A leucine on one of the target's helices sits at the center of this site, with five side chains of the starting binder gathered around it. The target is a bacterial two-component system response regulatory protein, possibly a single domain of it, and the binder is a 92-residue minibinder. All structures and outcomes here come from computation, not experiment.

Target sequence: MKILFIEDHPLKQAQINKFVVENFSDCQIESKNSYISGLKELIKNHSNYDVLLLDISMPNYDISSEDSGGDWMPLAGKNILKEMYLRDIPTKAIVVTMHGSFDDGTKITELDSELKKEFSDNYIGYVFYSQLNEDWKDKICQLLKTFEK

Starting binder: SFSKEERERLEEIGIALLKEFARKSPEDEIIRFPYGIKYVARELRKSGKVTEEEARFIVAFLMRRFDVSPDNLDFILEDSPEDEEYFRRYLR

The predicted pose of the binder on its target:
Amino acid sequence: MKILFIEDHPLKQAQINKFVVENFSDCQIESKNSYISGLKELIKNHSNYDVLLLDISMPNYDISSEDSGGDWMPLAGKNILKEMYLRDIPTKAIVVTMHGSFDDGTKITELDSELKKEFSDNYIGYVFYSQLNEDWKDKICQLLKTFEK
Amino acid sequence: SFSKEERERLEEIGIALLKEFARKSPEDEIIRFPYGIKYVARELRKSGKVTEEEARFIVAFLMRRFDVSPDNLDFILEDSPEDEEYFRRYLR
Repeated sequence: MKILFIEDHPLKQAQINKFVVENFSDCQIESKNSYISGLKELIKNHSNYDVLLLDISMPNYDISSEDSGGDWMPLAGKNILKEMYLRDIPTKAIVVTMHGSFDDGTKITELDSELKKEFSDNYIGYVFYSQLNEDWKDKICQLLKTFEK
Repeated sequence: SFSKEERERLEEIGIALLKEFARKSPEDEIIRFPYGIKYVARELRKSGKVTEEEARFIVAFLMRRFDVSPDNLDFILEDSPEDEEYFRRYLR
């Protein structure tokens, strides 16, 4: 199983990488740390991946731009799903988020319902990650089992 | 107003045109949704295959579906004040 993980939070990324590699034999994880780097990898190489792990919020760029400081994108993960939909990229996606709510007061459960409706060909579900518990471990295993070879 | 079946047909037309814009976009560039919706509005007007009311519905649908702010209406509509008033009401 080969995973693309688009995530900018180093501790969250490291914890999830470690757990998934330890619990799924022959699993390979490629990580990208921004909207642009993740999207370009997906557009170019999506056929190399069995599943996408996707954060909702991330910075626009990995590298600094002389014209901008790498803007924060609170809905970058949703924009990646929009790009996949319009480009007919078939990769299955699991959202992994630390946030129970977003800028407009939308709860993660409401976003989940929206993504299942609008991106049903890609979006599988979400995992709520917290450093305060281990609940995310069982959920991520549950969702990833369908991609186990 | 449109029936459920009419709305679904119009939404499919809008999506198909927006996917056409995506296919014409360079492979290594992100899709700029306000430009894509402007493309759709222009193609609908050129084709003559939908009424102006139907075109307004399609553009408003795409803006909502892809989270394009009403601040983009002047750019998308190119000086169509009647369309602008409709969309600001519909998108609130």

That leucine is target L86, surrounded by binder L18, K19, A22, I31 and F66, with F33 joining them as a further neighbor. Nearby, binder K19, R65 and D67 form salt bridges, while binder I30 rests against target Y35, I36 and L39. Every mutation is made in the binder and compared with the parent, the best design up to that point.

## Design 1: F66Y

F66Y scores below the parent. Binder F66 lies against target K82, Y85 and L86, and its backbone hydrogen-bonds to K82. Tyrosine loses that bond and the Y85 contact, and binder R65 loses its hydrogen bond to target E118. The added hydroxyl probably fits poorly here and shifts its neighbors.

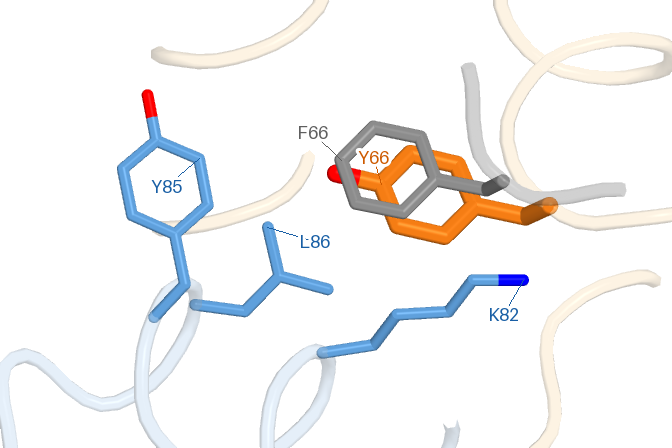
F66Y beside target K82, Y85 and L86, with the old side chain in gray, the new one in orange and target residues in blue. Here and below, any dashes link polar atoms that lie close in one sampled model; the text goes by what most predictions agree on, which may be fewer bonds.

## Design 2: F33Q

With F33Q, predicted affinity is essentially unchanged. The phenylalanine, on binder helix 2, leans on target K82 and L86, whereas glutamine only grazes E83 and L86. The ring therefore seems to contribute little, and the parent keeps F33.

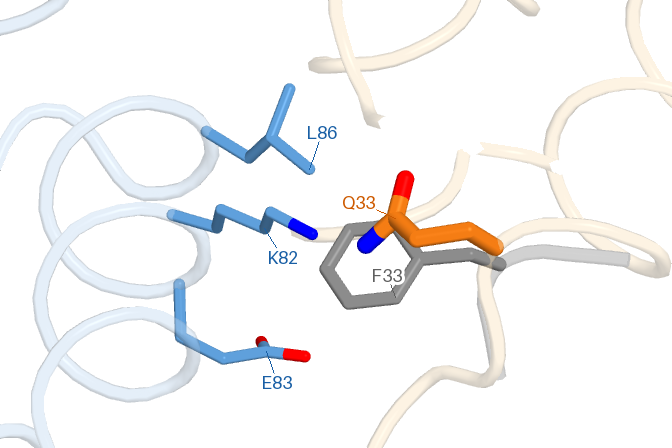
F33Q with target K82, E83 and L86.

## Design 3: E29M

E29M comes out level in the prediction and is not kept. This binder loop residue hydrogen-bonds to target R87 through its backbone, which methionine does equally well. That likely explains the indifference to the side chain.

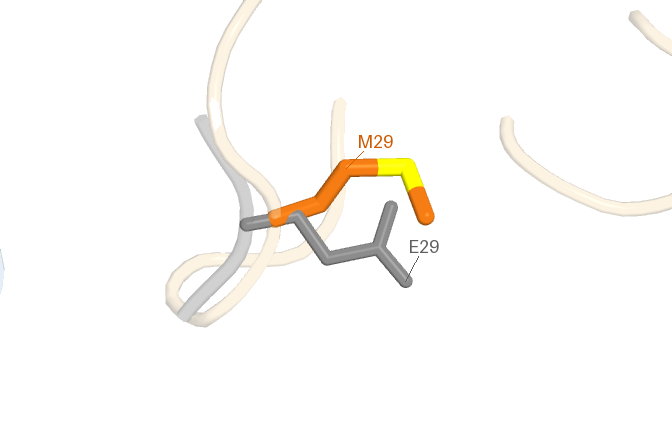
E29M, with no target residue close enough to be drawn.

## Design 4: K19H

K19H scores far below the parent. From binder helix 1, lysine touches target L86 and forms a salt bridge with D88. The histidine variant cannot be placed reliably on the target. Shorter and mostly uncharged, histidine is presumably a poor partner for that aspartate.

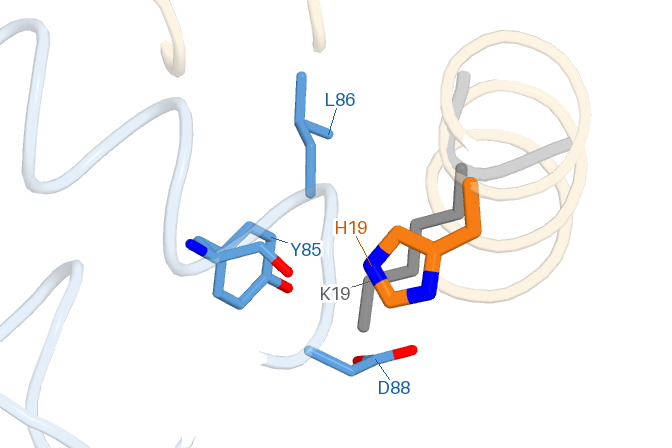
K19H near target Y85, L86 and D88.

## Design 5: D67W

The modelled interaction gets weaker with D67W. In a binder loop, D67 pairs with target K78 and K82, although it also lies near the like-charged E114. Tryptophan contacts both lysines, E114 and F119, and hydrogen-bonds to E114. The extra surface apparently does not make up for the lost salt bridges.

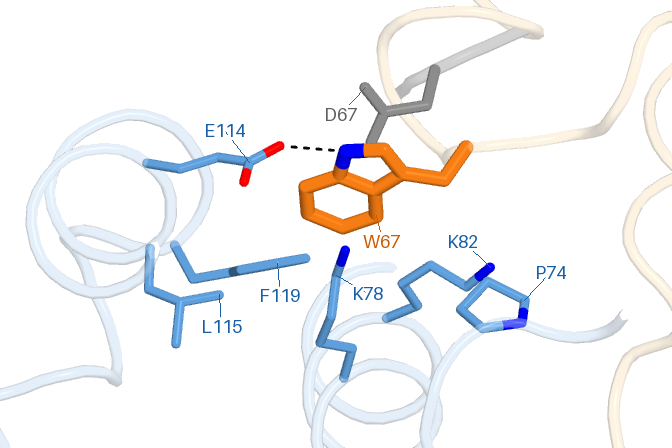
D67W among target P74, K78, K82, E114, L115 and F119.

## Design 6: Y39W

Y39W comes out ahead in the prediction and becomes the parent. Neither tyrosine nor tryptophan at this position on binder helix 2 makes lasting contact with the target, so the contacts do not explain the gain. An effect on the binder's own fold is possible.

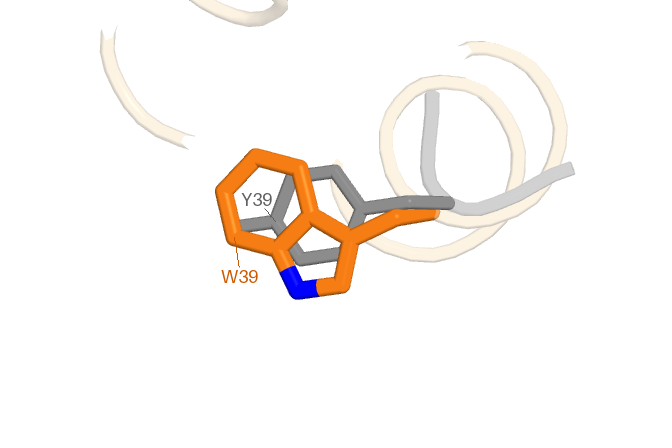
Y39W, with no target residue near enough to show.

## Design 7: K19L and P26W

Together, K19L and P26W are computed to be strongly unfavorable. In the parent, K19 runs along target Y85 and L86 to reach D88, and the loop residue P26 just brushes R87. The variant has no dependable bound arrangement. Leucine cannot form the salt bridge, a plausible cause, but the bulky tryptophan may contribute too.

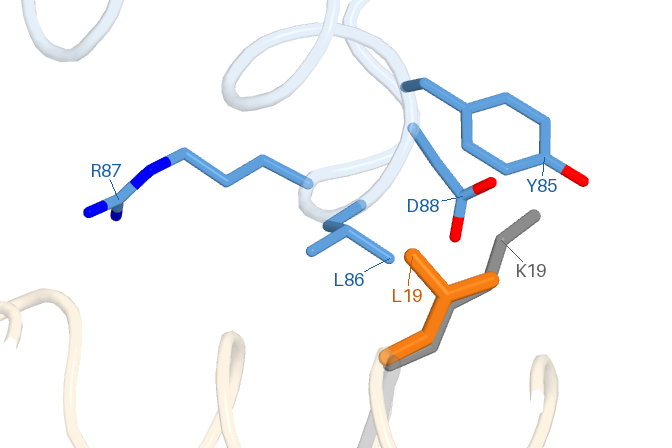
K19L laid onto the earlier design's pose, with target Y85, L86, R87 and D88.

## Design 8: K19V and I30Y

Predicted affinity decreases sharply with K19V and I30Y, and the binder's position again becomes uncertain. Valine removes the charge facing target D88, while tyrosine puts a large ring where isoleucine meets target Y35 and I36. The effects cannot be separated, though losing the lysine is common to designs 4, 7 and 8.

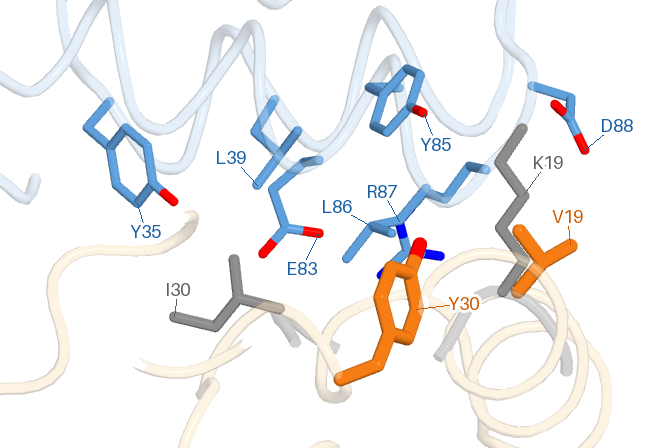
I30Y and K19V overlaid on the earlier design's pose, with target Y35, L39, E83 and Y85 through D88.

## Design 9: D67Q

D67Q falls far behind in the prediction. Glutamine hydrogen-bonds to target K78 and E114 but forms neither salt bridge. Losses spread, with binder I15 leaving target Y85 and binder K19 and R65 fitting less closely against their acidic partners. Neutral hydrogen bonds seem an inadequate substitute for charge here.

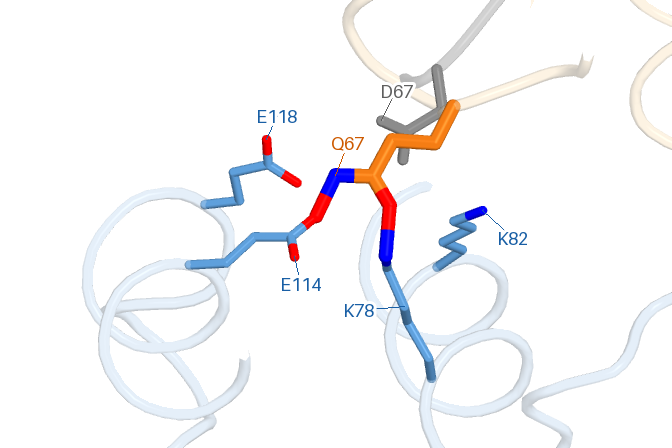
D67Q with target K78, K82, E114 and E118.

## Design 10: I15L and D67Y

The pair I15L and D67Y scores far below the parent, and no trustworthy complex emerges. I15L reshapes the helix 1 side chain that touches target Y85, and D67Y removes the charge facing target K78 and K82. Earlier results make the second the likelier cause, but neither is tested alone.

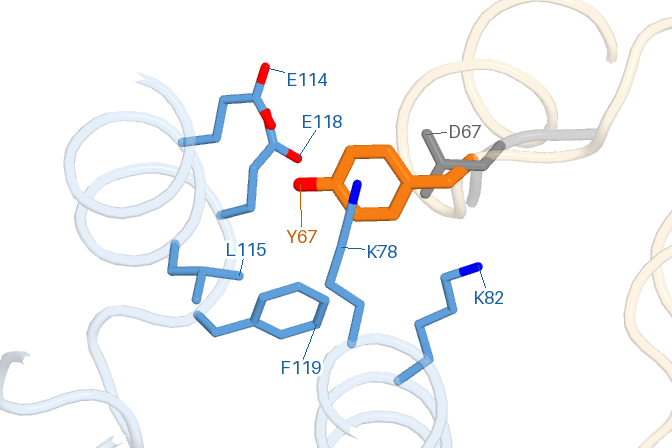
D67Y near target K78, K82, E114, L115, E118 and F119.

## Design 11: I30A

Predicted affinity increases with I30A, which is carried forward alongside W39. Isoleucine touches target Y35 and I36, but alanine keeps only Y35, and binder I31 loses its contact with target R87. Lost contacts do not explain a gain. Perhaps the binder loop settles more easily without a large, branched side chain.

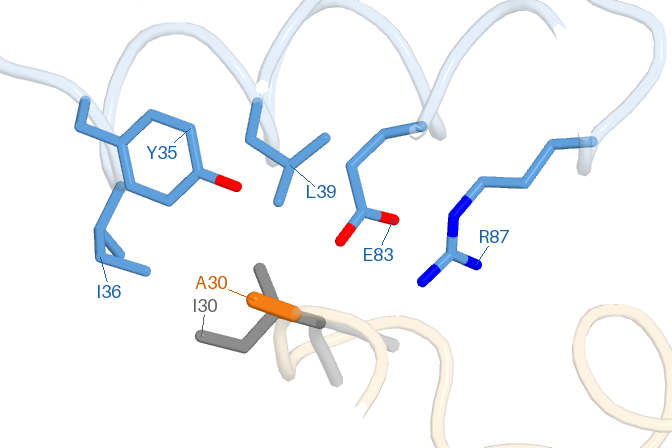
I30A with target Y35, I36, L39, E83 and R87.

## Design 12: A22L

A22L makes the modelled interaction much weaker. Both side chains touch target L86 from binder helix 1, but with leucine, binder K19 and D67 lose close packing with target D88 and K82, respectively. The larger residue probably acts as a wedge in a space that alanine already fills.

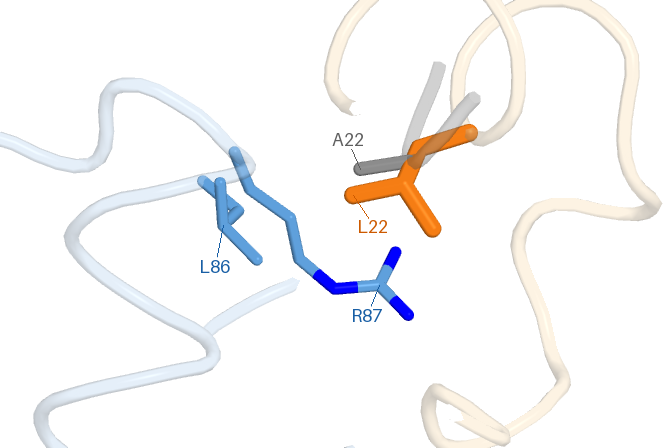
A22L next to target L86 and R87.

## Design 13: R65A

R65A is computed to be highly unfavorable. From binder helix 3, arginine lies against target E118 and F119, forming both a salt bridge with E118 and a hydrogen bond to its backbone. Alanine hardly reaches E118. Binder I31 regains target R87, but that is evidently little compensation for the arginine's length and charge.

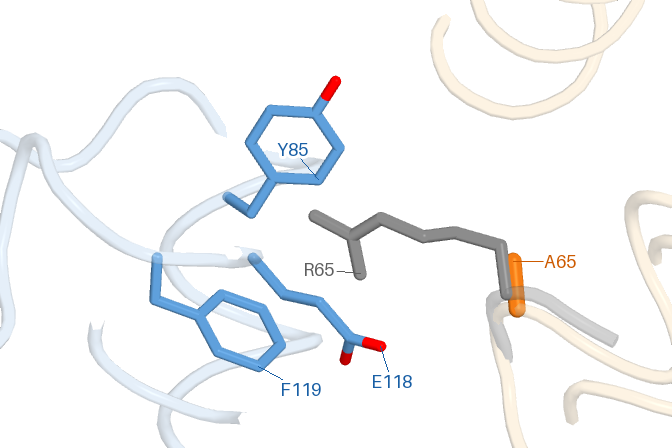
R65A with target Y85, E118 and F119.

## Design 14: D67L

With D67L, predicted affinity decreases steeply. Leucine gives up the salt bridges to target K78 and K82 and finds no stable contact in exchange. Binder F66 also loses its backbone hydrogen bond to K82, although binder I31 picks up target R87. As with the other replacements, the missing negative charge is the probable cause.

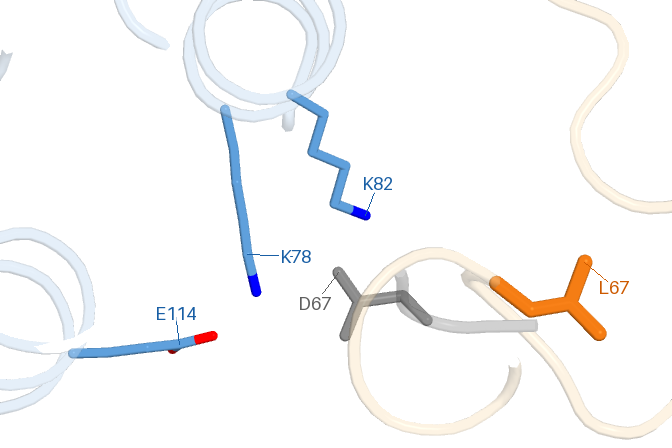
D67L facing target K78, K82 and E114.

## Design 15: A30P and A60G

Combining A30P with A60G scores above the parent, and both are kept. Proline extends the loop's contact from target Y35 alone to Y35, I36 and L39, and its ring may also stiffen the backbone. Position 60, on binder helix 3, has no persistent target contact before or after. Proline offers the more visible explanation, but the credit cannot be divided.

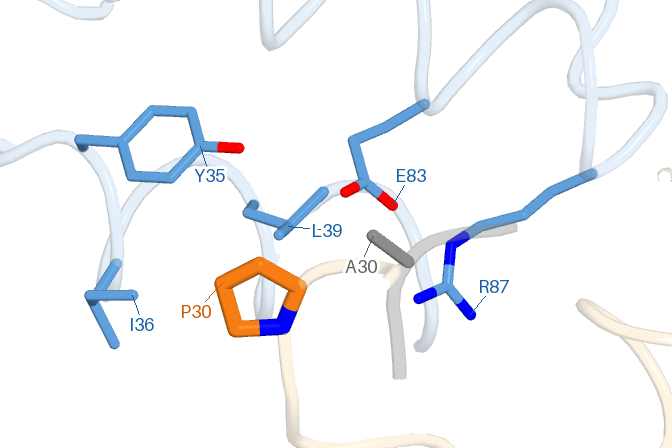
A30P with target Y35, I36, L39, E83 and R87.

## Design 16: P30I

P30I, which restores the original isoleucine, comes out behind in the prediction. It touches only target L39, losing Y35 and I36. Because G60 stays in place, this comparison isolates proline's advantage over isoleucine. Together with design 11, it suggests that a compact residue suits this loop.

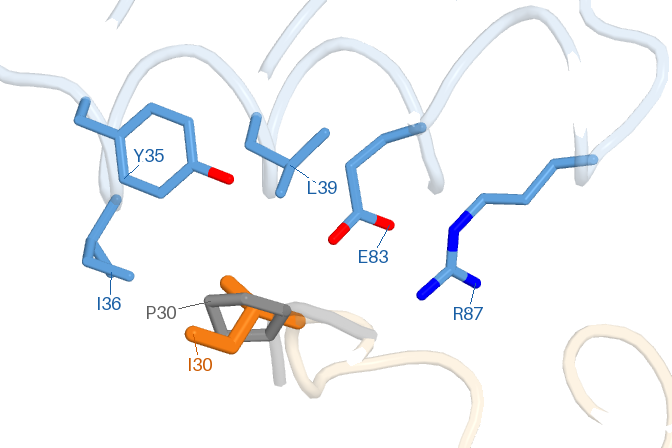
P30I against target Y35, I36, L39, E83 and R87.

## The final design

The best design overall is design 15, carrying I30P, Y39W and A60G relative to the start. It scores far above the starting binder, and its interface is predicted with confidence. In this model, binder R32 and Y35 also meet the target's own D67, the arginine through a salt bridge.

Final binder: SFSKEERERLEEIGIALLKEFARKSPEDEPIRFPYGIKWVARELRKSGKVTEEEARFIVGFLMRRFDVSPDNLDFILEDSPEDEEYFRRYLR

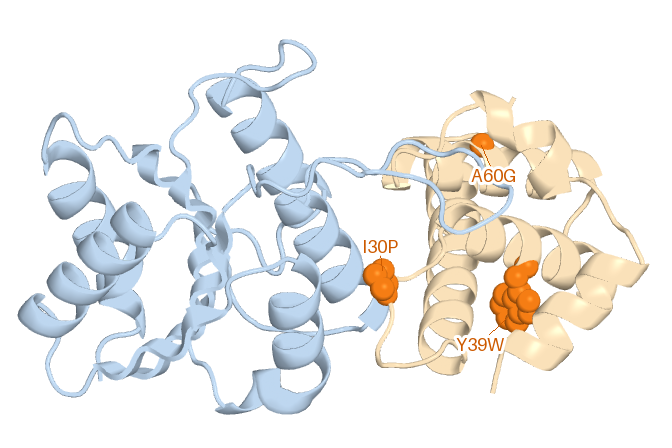
The final complex, with the target in pale blue, the binder in pale orange and the side chains that differ from the start as orange spheres.

## What this target wants

The predictions favor a snug hydrophobic center flanked by matched charges. Around target Y85 and L86, that means keeping binder A22 small and F66 free of a hydroxyl, alongside I15, L18 and I31, whose individual contributions are untested. The flanking charges are binder K19 for target D88, binder R65 for target E118, and binder D67 for target K78 and K82. Every design that replaces one of these three has lower predicted affinity, even when it gains other contacts.

At binder position 30, facing target Y35, I36 and L39, the predictions prefer a compact proline or alanine to isoleucine. They also favor tryptophan at binder position 39, for reasons the interface does not reveal, while positions 29 and 33 each tolerate the one change tried. The moves they discourage are crowding target L86 and trading a salt bridge for bulk or neutral hydrogen bonds.